# Designing a nanobody against mouse NADH dehydrogenase [ubiquinone] 1 alpha subcomplex subunit 2

Target sequence: AAAAASRAVGAKLGLREIRVHLCQRSPGSQGVRDFIVQRYVELKKAHPNLPILIRECSEVQPKLWARYAFGQEKTVSLNNLSADEVTRAMQNVLSGKA

Starting nanobody, numbered sequentially: EVQLVESGGRLVRTGGSLRLSCAASGFTISGYDVGWFRQAPGKEREVVAAIIKRLRMTWHADFVKGRFTISRDNAKNTVYLQMNSLKPEDTAVYYCAAFKLPTEEDDPFETYWGQGTQVTVSS

Computed backbone of the complex, before any changes:
Amino acid sequence: AAAAASRAVGAKLGLREIRVHLCQRSPGSQGVRDFIVQRYVELKKAHPNLPILIRECSEVQPKLWARYAFGQEKTVSLNNLSADEVTRAMQNVLSGKA
Amino acid sequence: EVQLVESGGRLVRTGGSLRLSCAASGFTISGYDVGWFRQAPGKEREVVAAIIKRLRMTWHADFVKGRFTISRDNAKNTVYLQMNSLKPEDTAVYYCAAFKLPTEEDDPFETYWGQGTQVTVSS
């Protein structure tokens, strides 16, 4: 029920894509790495038609990018967040609060 | 046909050890991220341990840290879960999964799941 409502809200906002950028090694990306292993499979099941892309690069601070209709984008810093904080940031984007 | 087949689940006493195996056929496991999940009756499936190559990450859940170890033997196309110091709360069906995290918009999210193997830990 909550997953279905979240997906419907995302569709209404015109959300087209989420990209998660992170570093493989840096401490600032540890929460993002933990989030991915803990939550990605469940998250993708709840949003099967929304691309949620994982892109690692050396020496980058982790960020979440949300792409919307008409080329609009928003970004959220994930630097030094815990896995729970990353989860909340993701949920805020999916619900339209970010 | 693409398959993951778990084996090694059985009844053991508290404090005992088991090694679970997950053999892949129809595809090469080394090209995938892998994980072990478990599900107890009436509970949601939860991740136990995973290897995510692109993140150079071998991860174990806090509730199994120090007791369980995930590993992979690419020559045998097999993933393992070594389970030590077993407790009754470890009783569950254990599932192996293989997946790839998408990088580009048109990458499919591929996941494969095994049928599960029952682990029962008696007090």
């Amino acid at each position: 029920a909550a997953a279905a409502a979240s997906r419907a809200v995302g569709a209404k906002l015109g959300l087209r894509e989420i990209r998660v950028h992170l570093c493989q090694r840096s401490p600032g990306s540890q929460g993002v790495r933990d989030f991915i292993v803990q939550r990605y499979v469940e998250l993708k099941k709840a949003h099967p038609n929304l691309p949620i892309l994982i892109r690692e690069c050396s020496e980058v601070q982790p960020k979440l990018w949300a792409r919307y209709a008409f080329g609009q984008e928003k970004t959220v810093s994930l630097n030094n967040l815990s896995a729970d904080e990353v989860t909340r940031a993701m949920q805020n984007v999916l619900s339209g609060k970010a | 046909e693409v398959q993951l087949v778990e084996s090694g689940g059985r009844l053991v006493r508290t404090g005992g050890s088991l090694r679970l195996s997950c053999a892949a056929s129809g595809f090469t496991i080394s090209g995938y991220d892998v994980g072990w999940f478990r599900q107890a009756p009436g509970k949601e499936r939860e991740v136990v341990a995973a290897i995510i190559k692109r993140l150079r990450m071998t991860w174990h859940a806090d509730f199994v840290k120090g007791r369980f170890t995930i590993s992979r033997d690419n020559a045998k196309n097999t993933v393992y879960l070594q389970m030590n110091s077993l407790k009754p709360e470890d009783t569950a069906v254990y599932y192996c999964a293989a997946f790839k995290l998408p990088t580009e918009e048109d990458d499919p999210f591929e996941t494969y799941w095994g049928q599960g193997t029952q682990v029962t830990v008696s007090s």

All structures and binding effects described here are computed, not measured.

## Trial 1: E104D

Binder E104, in the CDR3 loop, forms a salt bridge with target R55. What happens when it is shortened to aspartate?

Result: Predicted affinity is essentially unchanged, and the starting sequence remains the working design. D104 keeps the bridge, suggesting that either acid reaches far enough.

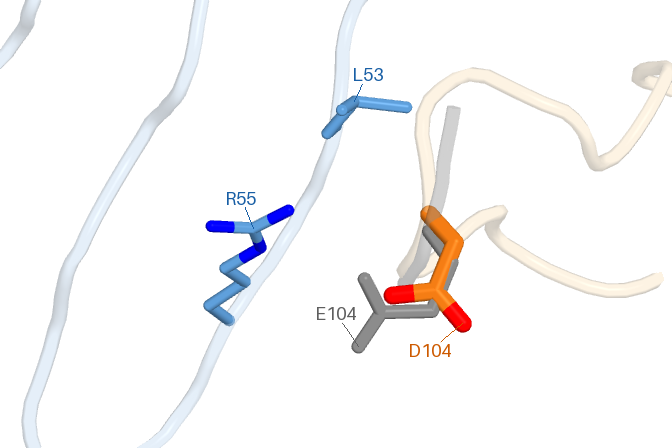
E104D beside target L53 and R55, with the old side chain gray, the new one orange and target residues blue. These views use one predicted model apiece and draw its polar contacts as dashes; the text follows the consensus of the predictions, so the two can differ.

## Trial 2: T103W

Binder T103 in CDR3 hydrogen-bonds through its backbone to target R55. How does tryptophan fare here?

Result: The swap underperforms in silico and is dropped. W103 keeps the bond and rests against target I54 and E56, but binder R54 loses its hydrogen bond to the former and its packing on the latter. The large ring may be crowding it out.

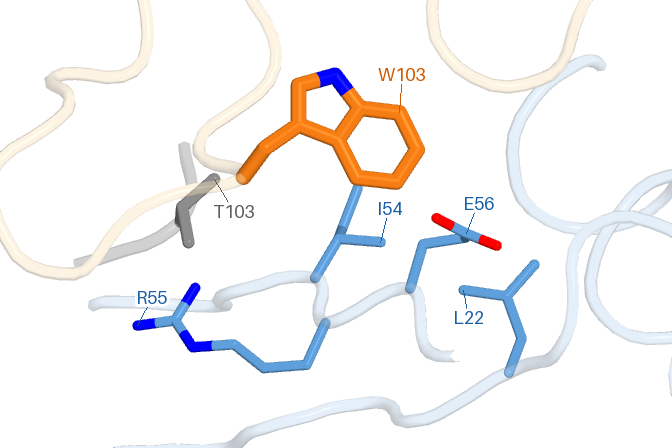
T103W with target L22, I54, R55 and E56.

## Trial 3: R56V, M57D, F109W

In the binder's CDR2, R56 touches target Q24 and lies near the similarly charged R25, while M57 contacts target R33 and V37. F109 in CDR3 meets target Y40 and K44. What follows from swapping all three?

Result: Predicted affinity falls sharply, and the working design stands. The binder cannot be reliably placed on the target, and no single swap can be blamed.

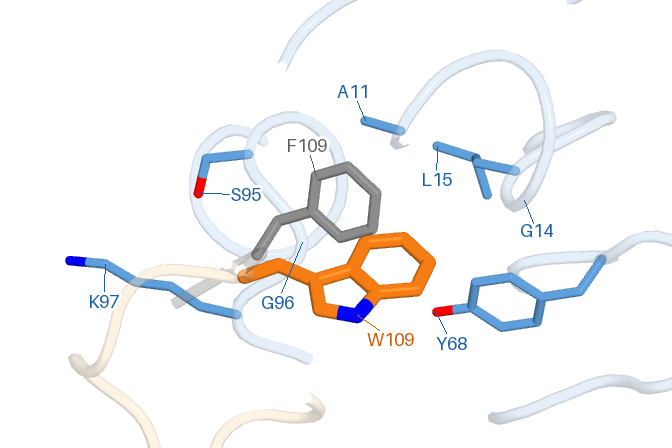
F109W near target A11, G14, L15, Y68 and S95 to K97, with the old binder overlaid on the new pose.

## Trial 4: K53P

Binder K53 in CDR2 makes no lasting contact with the target. What does proline do here?

Result: It is predicted to weaken binding greatly and is discarded. No dependable binding pose emerges. Proline restricts the backbone, so it may distort the loop that presents the neighboring contact residues.

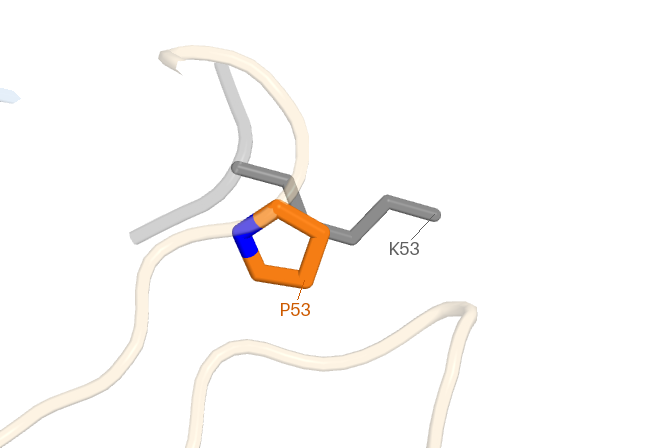
K53P, with the old binder overlaid on the new pose.

## Trial 5: D33N, T58I, F99W

Binder D33 in CDR1, T58 in CDR2 and F99 in CDR3 all lack consistent target contacts. What comes of changing them together?

Result: Predicted affinity rises, and this becomes the working design. W99 reaches target V41, while N33 and I58 still make no regular contact. Binder V47 also gains target V37 and Q38. Better coverage of that helix is a plausible reason, but the credit belongs to the set.

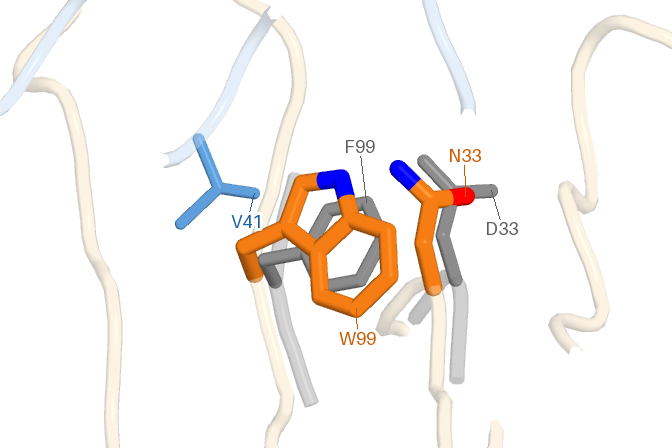
F99W and D33N with target V41.

## Trial 6: L55I

Binder L55 in CDR2 now lies against target L22 and E56. How does its isomer, isoleucine, compare?

Result: It underperforms badly in silico, so leucine stays. I55 keeps those partners and adds target R33, but binder I52 loses target V37, and binder V47 loses Q38. Branching next to the backbone may shift how the loop sits.

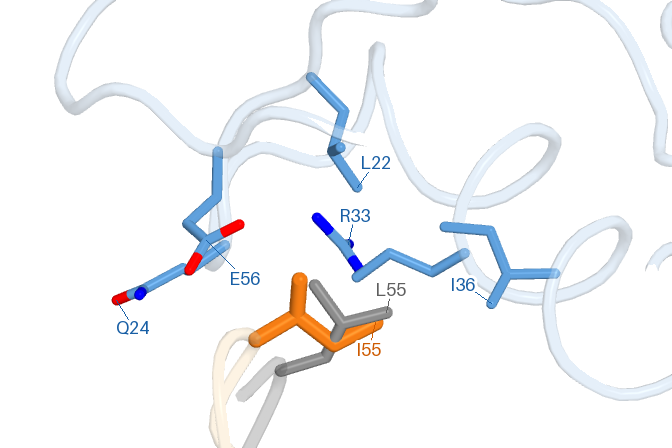
L55I among target L22, Q24, R33, I36 and E56.

## Trial 7: L55H

What if histidine replaces the same binder leucine, against target L22 and E56?

Result: Predicted affinity falls steeply, and the swap is rejected. The pose is too uncertain to interpret, though a polar ring may be costly to bury beside target L22.

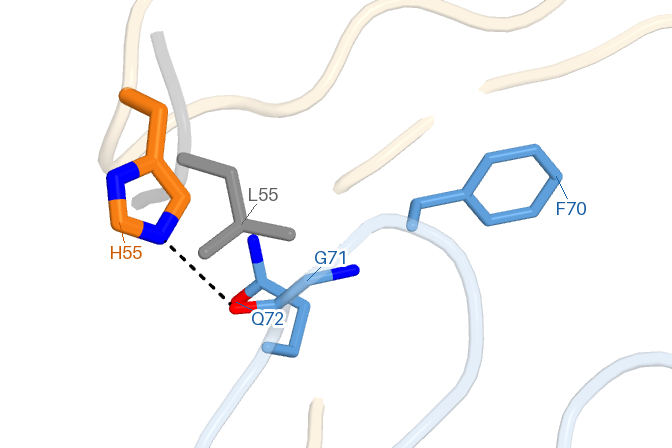
L55H near target F70, G71 and Q72, with the old binder overlaid on the new pose.

## Trial 8: K53L

Binder K53 still has no regular partner on the target. What is the effect of leucine?

Result: The swap is predicted to strengthen binding and joins the working design. Binder L53 makes no lasting contact either, and some contacts elsewhere disappear, so the interface does not explain the gain.

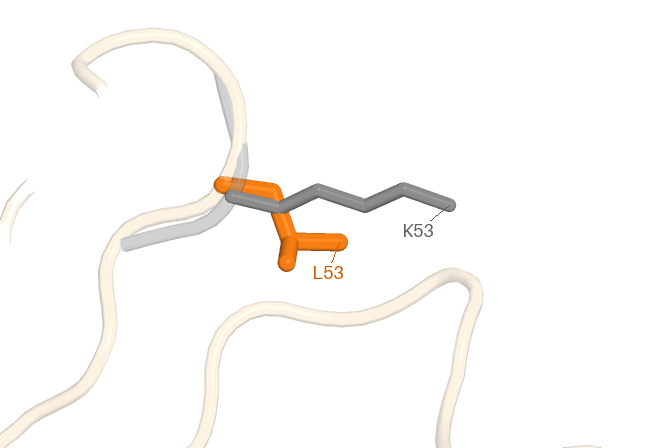
K53L in the binder.

## Trial 9: R54W, W59H, F109Y

Binder R54 in CDR2 forms a salt bridge with target E56 and hydrogen bonds with Q24 and I54. Binder W59, also in CDR2, covers target V37 and Q38, and binder F109 touches Y40 and K44. How does a new aromatic ring at each position fare?

Result: The combination underperforms by a wide margin in silico and is set aside. It has no trustworthy pose. Losing the arginine's salt bridge could contribute, but the effects cannot be separated.

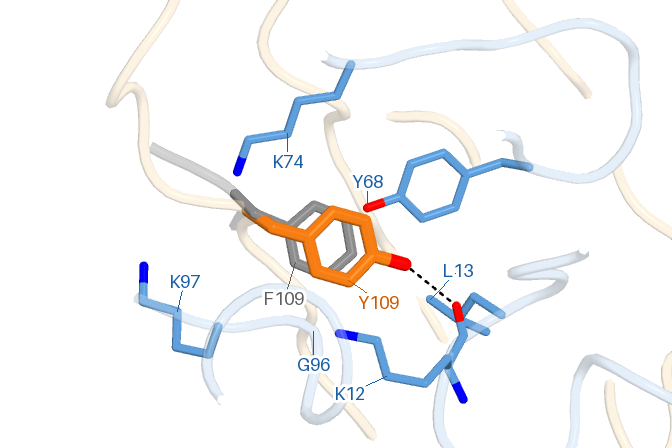
F109Y near target K12, L13, Y68, K74, G96 and K97, with the old binder overlaid on the new pose.

## Trial 10: P102Y

Binder P102 in CDR3 rests on target Y40, and its backbone hydrogen-bonds to that of target I54. What happens with tyrosine?

Result: Predicted affinity falls heavily, so proline stays. The binder's placement becomes uncertain. Proline's compact, rigid ring probably helps align the loop with the target strand.

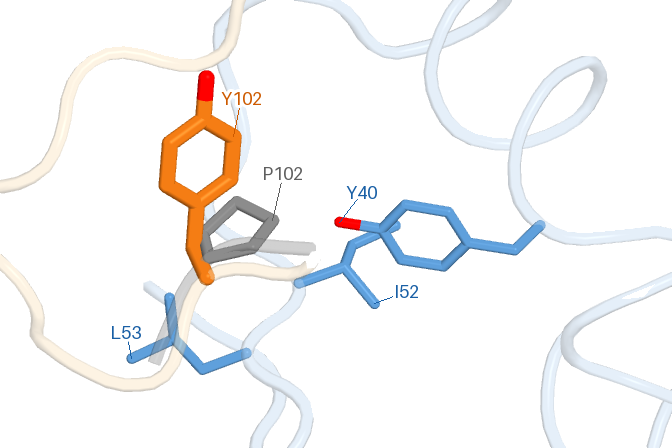
P102Y with target Y40, I52 and L53.

## Trial 11: L55F

In the present working design, binder L55 touches target L22, R33 and I36. How does phenylalanine compare?

Result: It slightly outperforms leucine in silico and is carried forward. F55 retains those contacts and adds target I54 and E56, while binder F109 gains V41. A larger nonpolar side chain seems to fill the site better, without isoleucine's early branch or histidine's polarity.

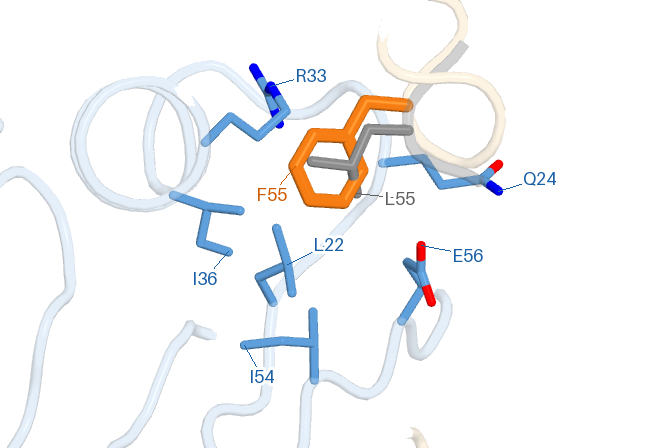
L55F among target L22, Q24, R33, I36, I54 and E56.

## Trial 12: I52L, W99G, T111W

Binder I52 in CDR2 contacts target V37. In CDR3, W99 leans on target V41, which T111 only grazes. What does redistributing their bulk do?

Result: The set is predicted to weaken binding severely and is not kept. No reliable pose is found. Glycine removes the ring covering V41, but either accompanying swap could also be responsible.

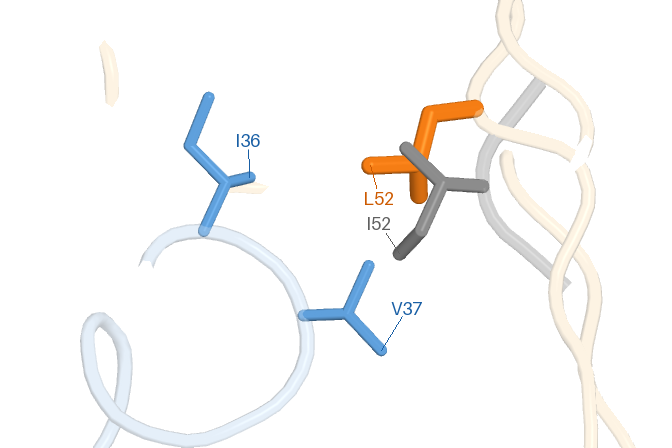
I52L beside target I36 and V37.

## Trial 13: E105R

Binder E105 in CDR3 touches target P51 and forms a salt bridge with R67, yet sits near the target's acidic E17. What does reversing its charge do?

Result: Predicted affinity holds about level, and glutamate stays. R105 pairs with target E17 but now lies near the positive R67, apparently trading one mix of attraction and repulsion for another.

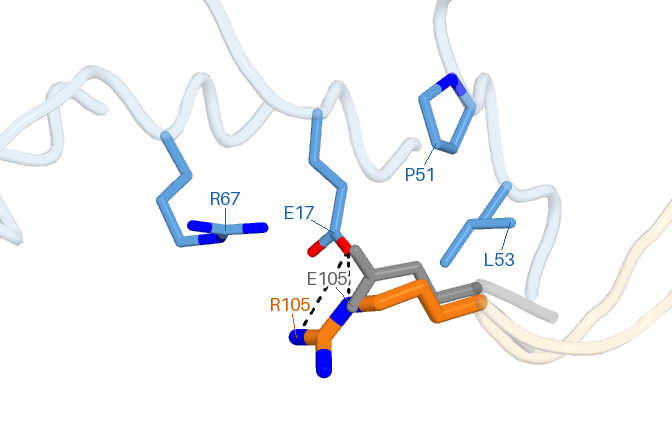
E105R with target E17, P51, L53 and R67.

## Trial 14: M57V

Binder M57 lies against target R33. How does the shorter, branched valine fare?

Result: It underperforms markedly in silico, so methionine remains. V57 has no consistent target contact, binder F55 loses target I54, and binder R45 loses its salt bridge to E42. Methionine's reach and flexibility probably matter here.

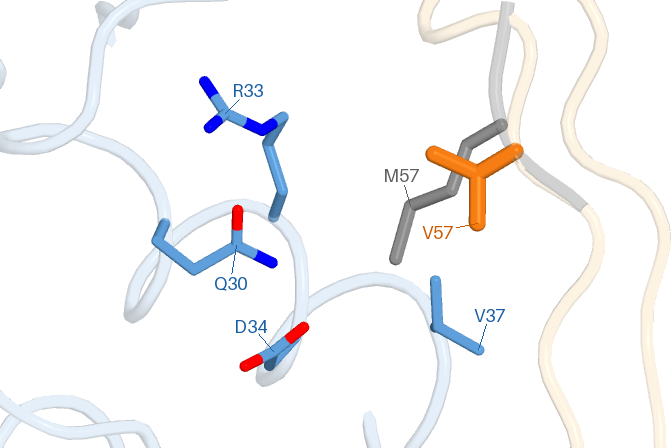
M57V with target Q30, R33, D34 and V37.

## Trial 15: F109D

Binder F109 now spans target Y40, V41 and K44. What if a small acid replaces the ring?

Result: Predicted affinity falls slightly, and the swap is left out. D109 hydrogen-bonds to target Y40 and forms a salt bridge with K44, but gives up V41, while binder P102 loses Y40. The polar bonds seem to repay most of the lost packing.

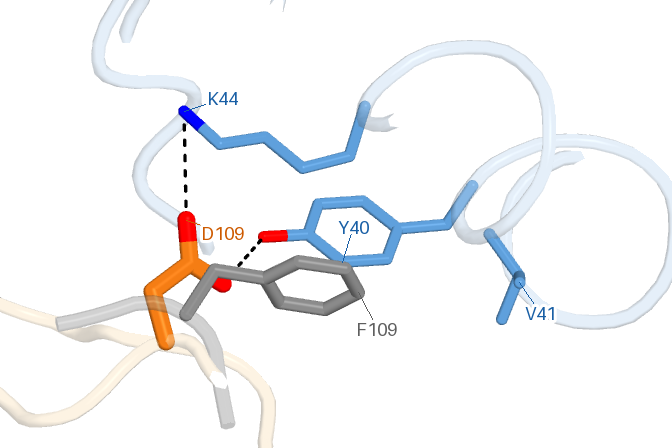
F109D beside target Y40, V41 and K44.

## Trial 16: T103L

Binder T103 still bonds through its backbone to target R55. What difference does leucine make?

Result: The two perform about equally in silico, and threonine is retained. L103 preserves the bond and adds packing against R55. Because the bond uses the backbone, this position likely allows some variety short of tryptophan's bulk.

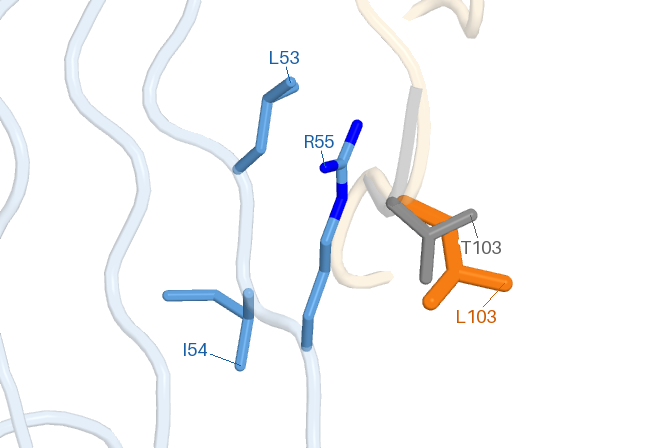
T103L with target L53, I54 and R55.

## Trial 17: F109W

With binder F109 against target Y40, V41 and K44, what does tryptophan do on its own?

Result: Predicted affinity barely moves, and the working design is unchanged. W109 touches the same residues. This points toward R56V or M57D in trial 3, although the surrounding sequence has since changed.

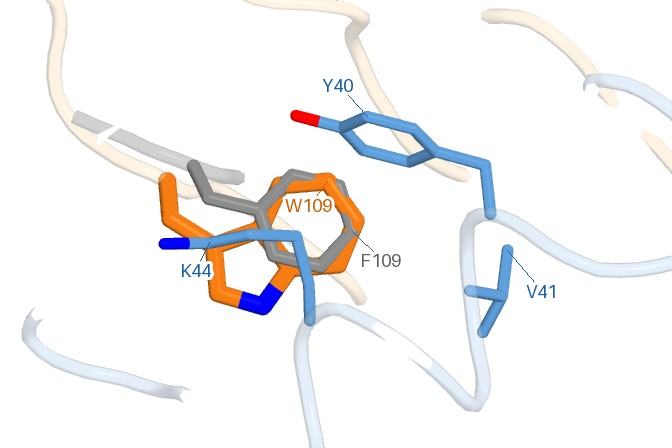
F109W beside target Y40, V41 and K44.

## The final design

The best design carries D33N, K53L, L55F, T58I and F99W, and far outperforms the start in silico, with a confidently predicted interface.

Final sequence: EVQLVESGGRLVRTGGSLRLSCAASGFTISGYNVGWFRQAPGKEREVVAAIILRFRMIWHADFVKGRFTISRDNAKNTVYLQMNSLKPEDTAVYYCAAWKLPTEEDDPFETYWGQGTQVTVSS

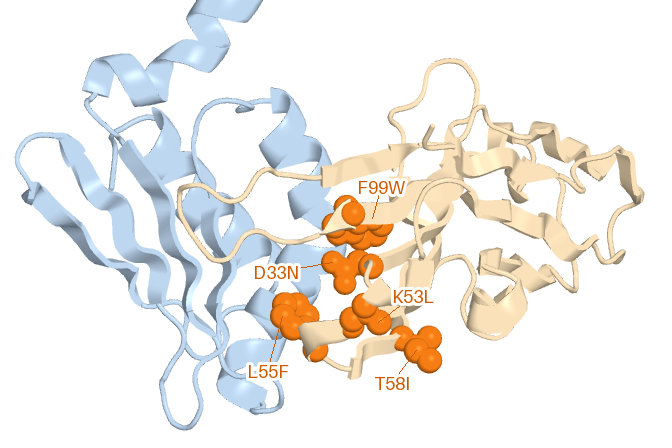
The final complex, with the target pale blue, the binder pale orange and the changed side chains as orange spheres.

## What this target wants

The predictions favor nonpolar coverage of the target helix bearing I36, V37, Y40 and V41. Binder I52, W59, W99, L101 and F109 supply it, helped by framework F37, V47 and W113. Position 55 does best with phenylalanine, which reaches from that helix to the strands, and 57 prefers long, flexible methionine. Position 109 accepts phenylalanine or tryptophan, with a small cost for aspartate.

Along target I54 to E56, the models favor keeping binder P102 and the backbone hydrogen bonds, alongside salt bridges from binder R54 to E56 and from either acid at 104 to target R55. Either charge serves at binder 105. Leucine is favored at binder 53 despite making no direct contact, and N33, I58 and W99 are supported only as a group.

In the binder, the predictions argue against proline at 53, isoleucine or histidine at 55, valine at 57, tyrosine at 102 and tryptophan at 103.